Client: The target is proteasome assembly chaperone 3 from Coccomyxa.

Target sequence: MVQSFPVRTQQWEADVGGTRTDFLSTLYTDRLMVVATQLGALGTIQSAKAEAVLEGQHTFAVDTLLGRRDDSALTVCARHMAEKLLDAGCTRPLLLSVGLRDHSLEAMRSIIGEVLDHPLW

Starting binder sequence: MKVRAAGLEDDDVVEADDPEAKKEAKKIAKKIRKELKKRGKPDLKSISEMVEIEFSDGTKTYLSILEFKDGTKHLAVYEDDKGLQEHKLN

Backbone model:
């Protein structure tokens, strides 16, 4: 047996920026996948993973896999979520799908808080 | 939004949230393998646990991680209307 089942999933709802937002987290063997959406769709999908430590700090590689590549708020969100997950003990790279009407920093902060309050790791 | 998950082993579902998730995962896995063969990618090693997301408008998206024999991995996004989209993970 090369890998084990089951995949662990958690689904919930929360208000983000006053809008009901659907959340899904799924713990794969080698990645954590998170979906946060208000749009009934996956939105922009990004991959974030920690790189080697440089000068006492982790750097994170963030790649946009699907969707808008020019939205710096989404890139910052993926980076910050990956940083907070690592601090919380999740060493898996992050797959993050964000489908929000508003990409404000407050909304992004709320999403990160919601994910940290629902650990699967 | 409704979510179901299933584990896969050589196109057979070894564990699933319910019987319909088992049936759907097997069907989608076969479609993914067929599409990869058409794209000239016969070196697939495995399809990881498949997650089905059904949105409120009834549309369904299937997510999985593909591993190829050379060790590379892709995110697979499968939708009935759009087929397979794959994105290299690194």
């Amino acid at each position: 047996m090369v890998q084990s089942f089951p995949v662990r999933t958690q689904q919930w709802e929360a208000d983000v920026g006053g809008t009901r937002t659907d959340f899904l987290s799924t713990l794969y063997t080698d990645r954590l996948m998170v979906v946060a959406t208000q749009l009934g769709a996956l939105g922009t999908i990004q991959s974030a993973k920690a790189e080697a430590v440089l000068e006492g700090q982790h750097t994170f590689a963030v790649d946009t896999l699907l969707g808008r590549r020019d939205d710096s708020a989404l890139t910052v969100c993926a980076r910050h979520m990956a940083e907070k997950l690592l601090d919380a003990g999740c060493t898996r790279p992050l797959l993050l799908s964000v489908g929000l009407r508003d990409h404000s920093l407050e909304a992004m902060r709320s999403i990160i808080g919601e994910v940290l309050d629902h650990p699967l790791w | 939004m409704k979510v179901r998950a299933a584990g896969l082993e050589d196109d057979d579902v070894v564990e699933a949230d319910d019987p319909e998730a088992k049936k759907e995962a097997k069907k989608i896995a076969k479609k993914i393998r067929k599409e990869l063969k058409k794209r000239g990618k016969p070196d697939l090693k495995s399809i990881s646990e498949m997650v089905e997301i059904e949105f409120s408008d009834g549309t369904k998206t299937y997510l999985s991680i593909l591993e190829f024999k050379d060790g590379t991995k892709h995110l697979a996004v499968y939708e009935d209307d759009k087929g397979l989209q794959e994105h290299k993970l690194n």

Consultant: The structures and the changes in binding discussed here are all computed predictions, and none is measured.

Client: What does F55L, in the binder's third strand, do?

Consultant: It is disfavored by the calculation, so the starting design remains the running best. F55 lies against a target loop made of G40, A41 and L42. With leucine, the model cannot place the binder reliably, so there are no new contacts to interpret. Leucine is still hydrophobic, but it may lack the broad face needed to cover that loop.

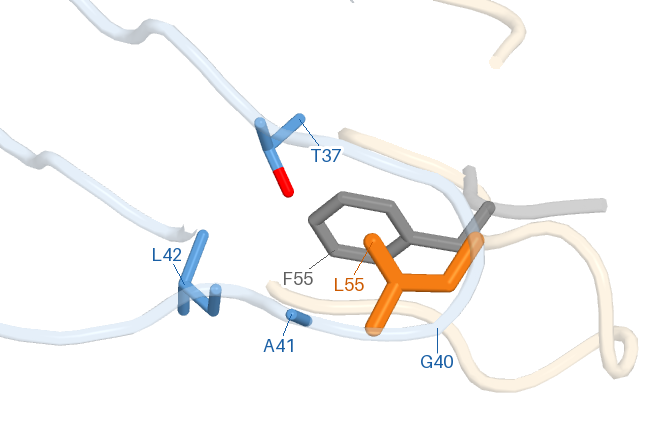
F55L is shown with target T37, G40, A41 and L42, with the old side chain gray, the new one orange and the target's residues blue. Here and below, any dashes link polar atoms that lie close in one sampled model; the description keeps to bonds found in a majority of the models.

Client: And F55W at the same position?

Consultant: This mutant is strongly favored and becomes the running best. Tryptophan keeps the contacts with target G40, A41 and L42, and also reaches T37 in the neighboring strand. Glycine and alanine leave the backbone fairly exposed, offering a surface that a flat ring can lie against. The larger double ring probably buries more of it.

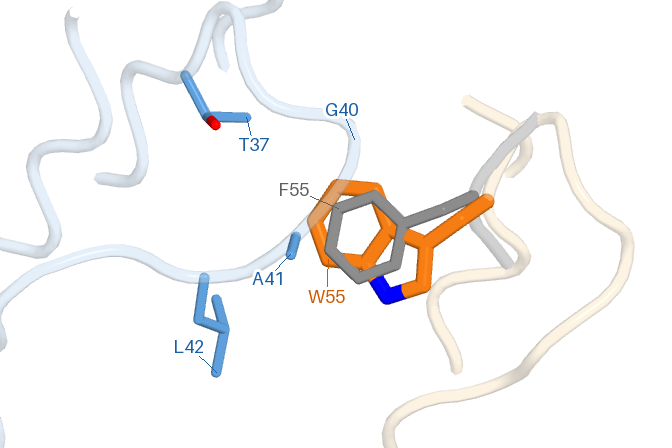
F55W is shown beside target T37, G40, A41 and L42.

Client: With W55 in place, how does L75Q in the fifth strand fare?

Consultant: The calculation shows little preference, and the mutation is not kept. Both leucine and glutamine rest against target I45. Nearby, binder E49 replaces S48 against target Y28, and binder Q85 meets target L66. Glutamine's methylene groups may supply enough nonpolar surface to stand in for leucine.

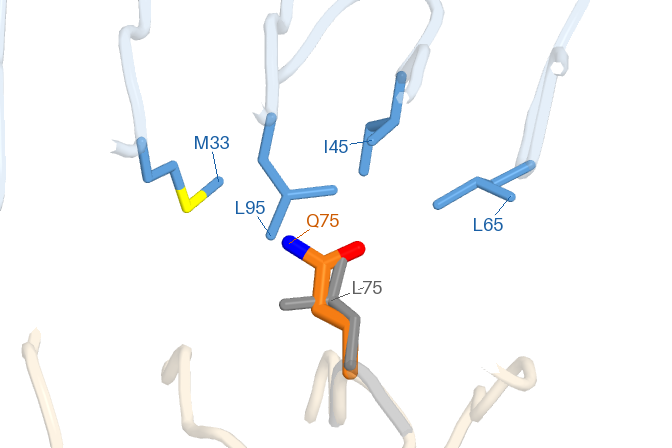
L75Q appears with target M33, I45, L65 and L95.

Client: What about E15D, in the second strand?

Consultant: It is expected to make no real difference, so E15 stays. The shorter aspartate still touches target F5 and carries the same charge. Binder E49 trades its backbone hydrogen bond to target Y28 for a packing contact, and binder S48 leaves that tyrosine, with no evident net cost.

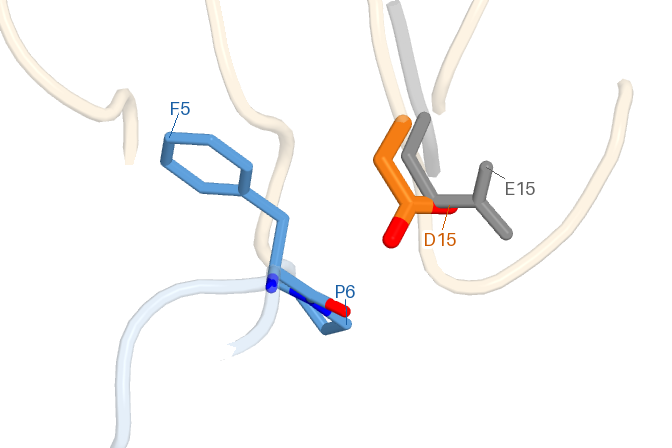
E15D is drawn next to target F5 and P6.

Client: How does G7Q, in the first strand, compare?

Consultant: It is expected to help, and it joins W55 in the running best. Glycine only grazes target F5, and glutamine makes similarly faint contact with F5, P6 and V7, which hardly explains the gain. The clearer change is at binder E49. It gives up its backbone hydrogen bond to target Y28, packs against that residue in place of binder S48, and forms hydrogen bonds to both the backbone and side chain of target T29. The benefit may therefore be indirect, through a small adjustment in how the binder sits.

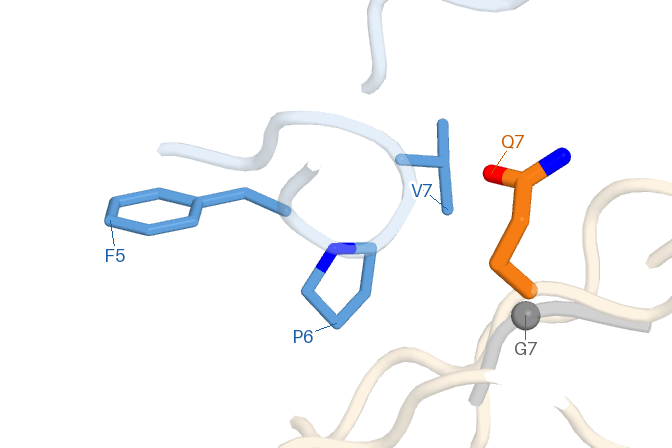
G7Q is shown alongside target F5, P6 and V7.

Client: What happens with Q85K, in the sixth strand?

Consultant: The prediction is essentially unchanged, and Q85 is retained. Either side chain just brushes target L66. The position seems peripheral, and the added positive charge finds no partner on the target.

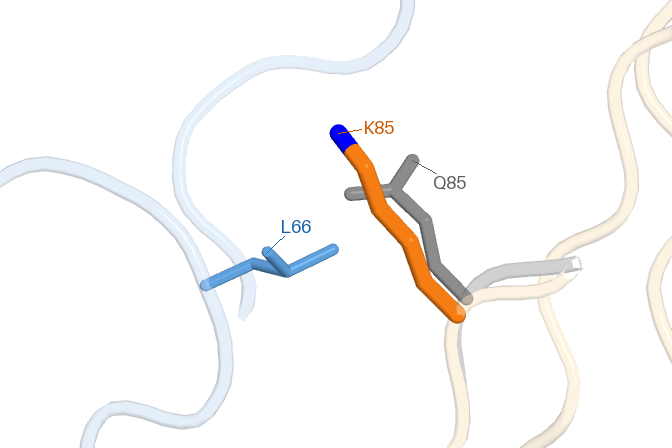
Q85K is pictured with target L66.

Client: Back at position 55, what does W55S do?

Consultant: The calculation strongly disfavors it, so tryptophan stays. Serine makes a hydrogen bond to the backbone of target G40 and touches A41, but loses T37 and L42. Elsewhere, binder E49 loses its bonds to target T29, and binder M1 its backbone bond to target Q11. A few contacts form with target Y28 and M33, but neither these nor serine's hydrogen bond appears to make up for the missing ring.

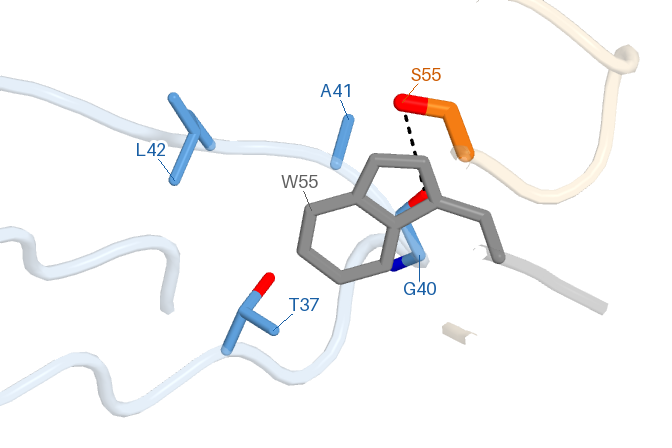
W55S is displayed with target T37, G40, A41 and L42.

Client: And V77T, in the fifth strand?

Consultant: This one comes out about even and is not carried forward. Valine lightly touches target L42 and I45, while threonine touches only L42, and binder Q7 settles against target P6. Threonine has nearly the same shape as valine, and with so little contact here, exchanging a methyl for a hydroxyl probably matters little.

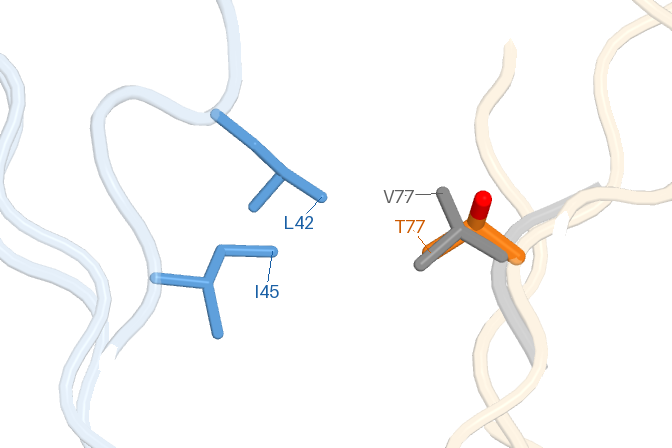
V77T is shown near target L42 and I45.

Client: What is the prediction for E49D, in the third strand?

Consultant: It is expected to hurt badly, and the running best keeps E49. Glutamate lies against target V7, Y28 and T29 and makes two hydrogen bonds to T29. Aspartate keeps the V7 contact and forms a backbone bond to Y28, but no longer engages T29. The backbone bonds from binder L63 to target Y28 and from binder N90 to target K49 also disappear. Since the charge is the same, the likely problem is reach, as aspartate is one methylene shorter.

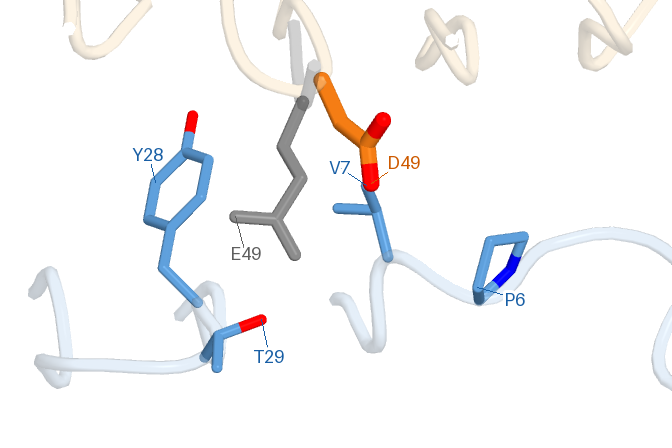
E49D is drawn with target P6, V7, Y28 and T29.

Client: How about I53L, further along that strand?

Consultant: The mutant is disfavored, so I53 remains. Isoleucine sits firmly against target L24, whereas leucine only skims L24 and L42. Binder V51 also loses target T26, and binder E49 packs less against target T29, though it gains a backbone bond to Y28. These two side chains are the same size, which points to shape. Isoleucine branches close to the backbone, which suits a strand and may put its bulk where L24 can meet it.

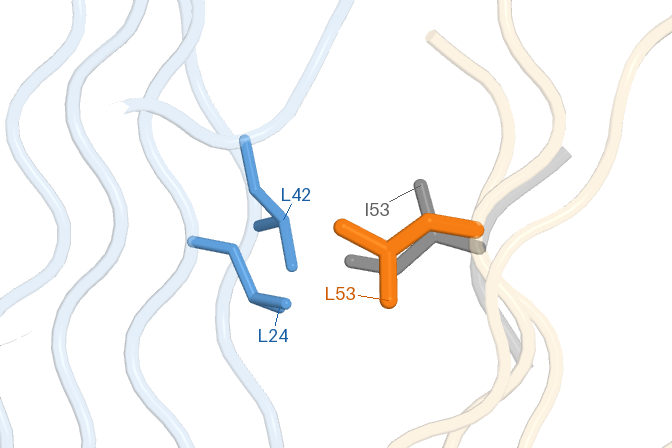
I53L appears beside target L24 and L42.

Client: What does E49S give?

Consultant: Serine is expected to hurt, though less severely than aspartate, and it is not kept. Like aspartate, it touches target V7 and makes a backbone bond to Y28 while missing T29. Binder L63 again loses its backbone bond to target Y28. This fits the idea that the position needs glutamate's reach. Why serine costs less is unclear, although binder N90 keeps its bond to target K49 in this mutant.

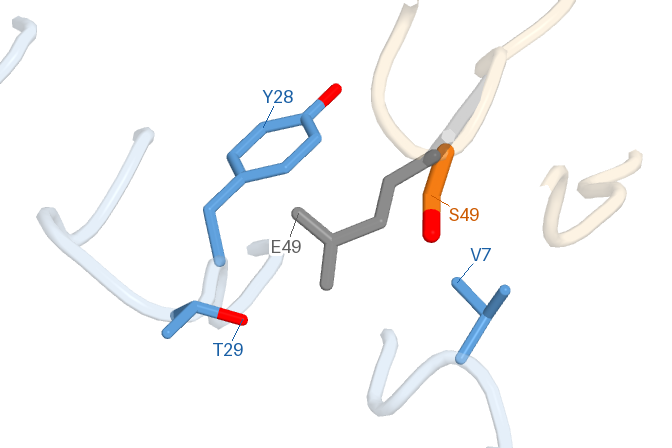
E49S is shown with target V7, Y28 and T29.

Client: And L63I, in the fourth strand?

Consultant: It is neither favored nor disfavored, so L63 stays. Isoleucine preserves the backbone hydrogen bond to target Y28 and the packing against M33. It adds a contact with target L42, and binder Q85 meets target L66, without a clear benefit. A backbone bond needs no particular side chain, and either hydrophobic shape seems adequate for M33.

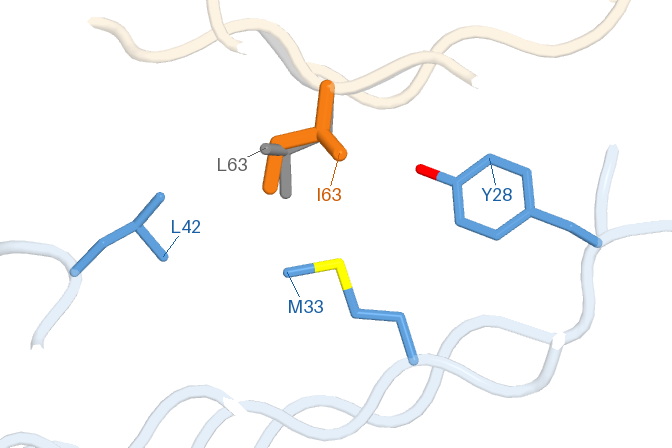
L63I is pictured among target Y28, M33 and L42.

Client: What follows from K73E, in the fifth strand?

Consultant: The calculation disfavors this charge reversal, and lysine is retained. K73 forms a salt bridge with target D30. Glutamate finds its own salt bridge with target R31, but also puts a negative charge close to D30. Binder N90 loses its backbone bonds to target R31 and K49, although binder L89 picks up the one to K49, and binder V51 loses target T26. Repulsion from D30, together with these losses, plausibly outweighs the new pairing.

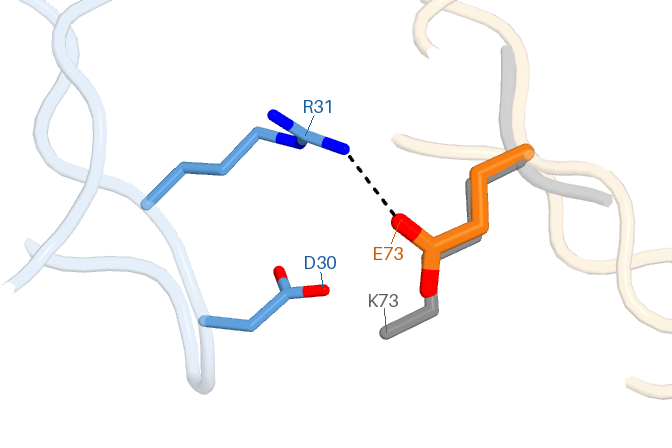
K73E is drawn beside target D30 and R31.

Client: How does I65T, in the fourth strand, turn out?

Consultant: It is strongly disfavored, leaving the running best as it is. I65 packs against target Y28 and R31, where an aromatic ring and arginine's methylene groups can offer nonpolar surface. Threonine makes no lasting contact with the target, and binder E49 also stops packing on target T29. Threonine is branched like isoleucine, but is probably too small and polar to fill this space.

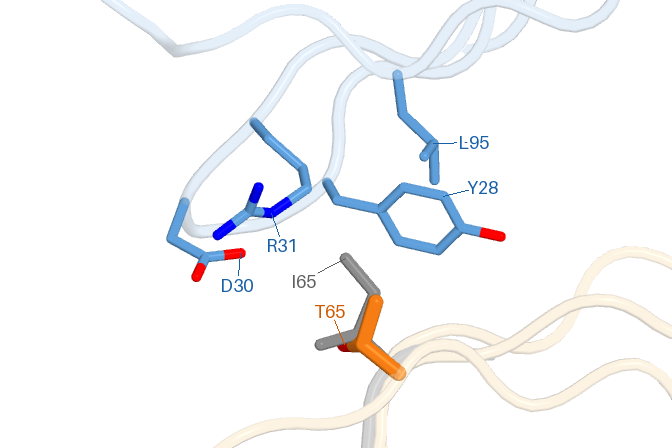
I65T is shown with target Y28, D30, R31 and L95.

Client: What about K73R?

Consultant: No appreciable change is expected, and K73 stays. Arginine makes the same packing contact and salt bridge with target D30. Taken with K73E, this suggests that the positive charge matters more than which long side chain carries it.

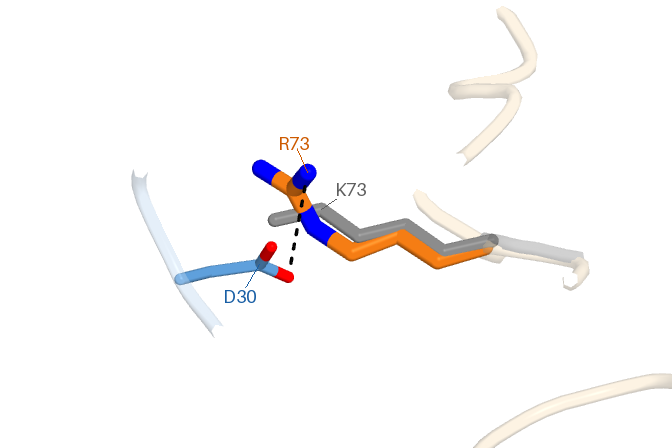
K73R appears with target D30.

Client: What does W55F do in the present background?

Consultant: Returning to phenylalanine is expected to hurt greatly, so W55 is kept. The smaller ring still covers target G40, A41 and L42, but gives up T37. Binder E49 loses its packing on target T29 and its bond to that residue's backbone, while binder L63 gains a contact with target L42. The predicted advantage of tryptophan thus holds both with and without Q7, consistent with its wider coverage.

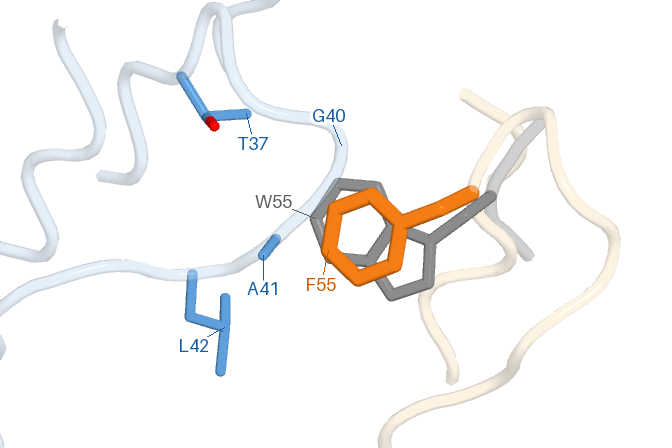
W55F is displayed next to target T37, G40, A41 and L42.

Client: And I65W?

Consultant: This mutation is heavily disfavored by the calculation and is not adopted. Tryptophan keeps target Y28 and R31 and adds L95, while binder V51 and L75 gain contacts with target Y28 and L95, respectively. However, binder L63 loses its backbone bond to target Y28, V51 leaves target T26, and binder E49 no longer packs on target T29. The bulky ring may wedge its neighbors out of position. With threonine also disfavored, the site appears to suit a medium-sized hydrophobic residue.

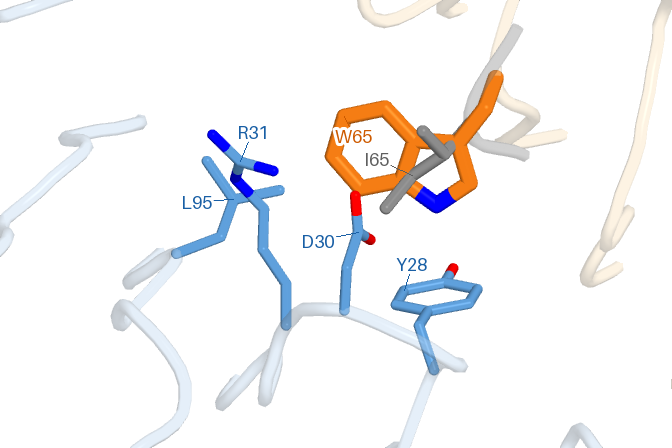
I65W is drawn with target Y28, D30, R31 and L95.

Client: How does E49K compare with the running best?

Consultant: A large loss in binding is predicted, so glutamate stays. Lysine holds no stable contact with the target, and the binder shifts position. Binder E15 leaves target F5, and the backbone bonds from binder L63 to target Y28 and from binder N90 to target R31 are lost. Lysine is long enough, but its amino group donates hydrogen bonds where glutamate accepts them. The T29 site seems to need both length and an acceptor.

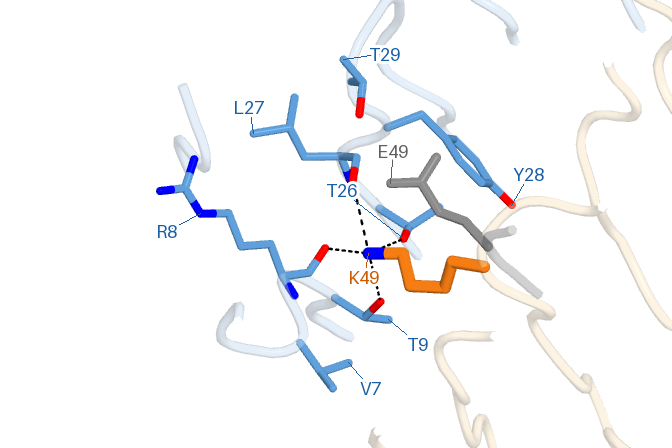
E49K is shown with target V7, R8, T9, T26, L27, Y28 and T29.

Client: What about L89F, in the binder's C-terminal loop?

Consultant: It is expected to hurt, and L89 is retained. Leucine rests against target R31 and L95. Phenylalanine keeps both and adds target L65, which binder L75 now touches too. But the adjacent binder residue, N90, loses its backbone bond to target K49 and its hydrogen bond to target D63. Making room for the ring may displace the end of the chain, costing more than the extra packing provides.

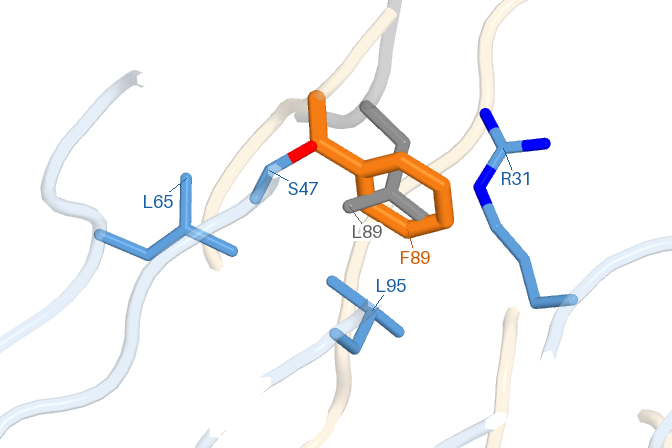
L89F is pictured with target R31, S47, L65 and L95.

Client: Which design comes out best overall?

Consultant: The one carrying F55W and G7Q. It is strongly favored over the starting design, and its interface is predicted with confidence.

Final binder sequence: MKVRAAQLEDDDVVEADDPEAKKEAKKIAKKIRKELKKRGKPDLKSISEMVEIEWSDGTKTYLSILEFKDGTKHLAVYEDDKGLQEHKLN

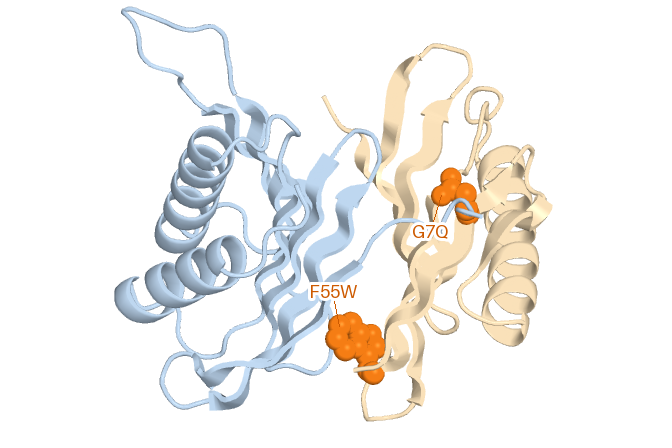
The whole final complex is shown with the target pale blue, the binder pale orange and the side chains that differ from the start as orange spheres.

Client: So what does this target want from a binder?

Consultant: The predictions favor three features most strongly. Binder position 55 wants tryptophan, spread across target T37 and the G40 to L42 loop. Position 49 wants glutamate, reaching far enough to hydrogen bond with target T29. Position 65 wants a medium-sized hydrophobic side chain, isoleucine among those tried, against target Y28 and R31.

Around these, the calculation favors isoleucine at binder position 53 against target L24, lysine or arginine at 73 opposite target D30, and leucine at 89 beside target R31 and L95. Glutamine at 7 is expected to help, perhaps indirectly. Positions 15, 63, 75, 77 and 85 tolerate the one substitution tried at each. Binder M1, V3, V51 and H87 also contact the target, but their preferences are untested.

The predictions argue against smaller side chains at 55, shorter or positive ones at 49, a negative charge at 73, a small polar residue at 65, and bulky rings at 65 or 89. Extra packing is favored where there seems to be room for it, and disfavored where it comes at the expense of neighboring hydrogen bonds, such as those made by binder L63 and N90.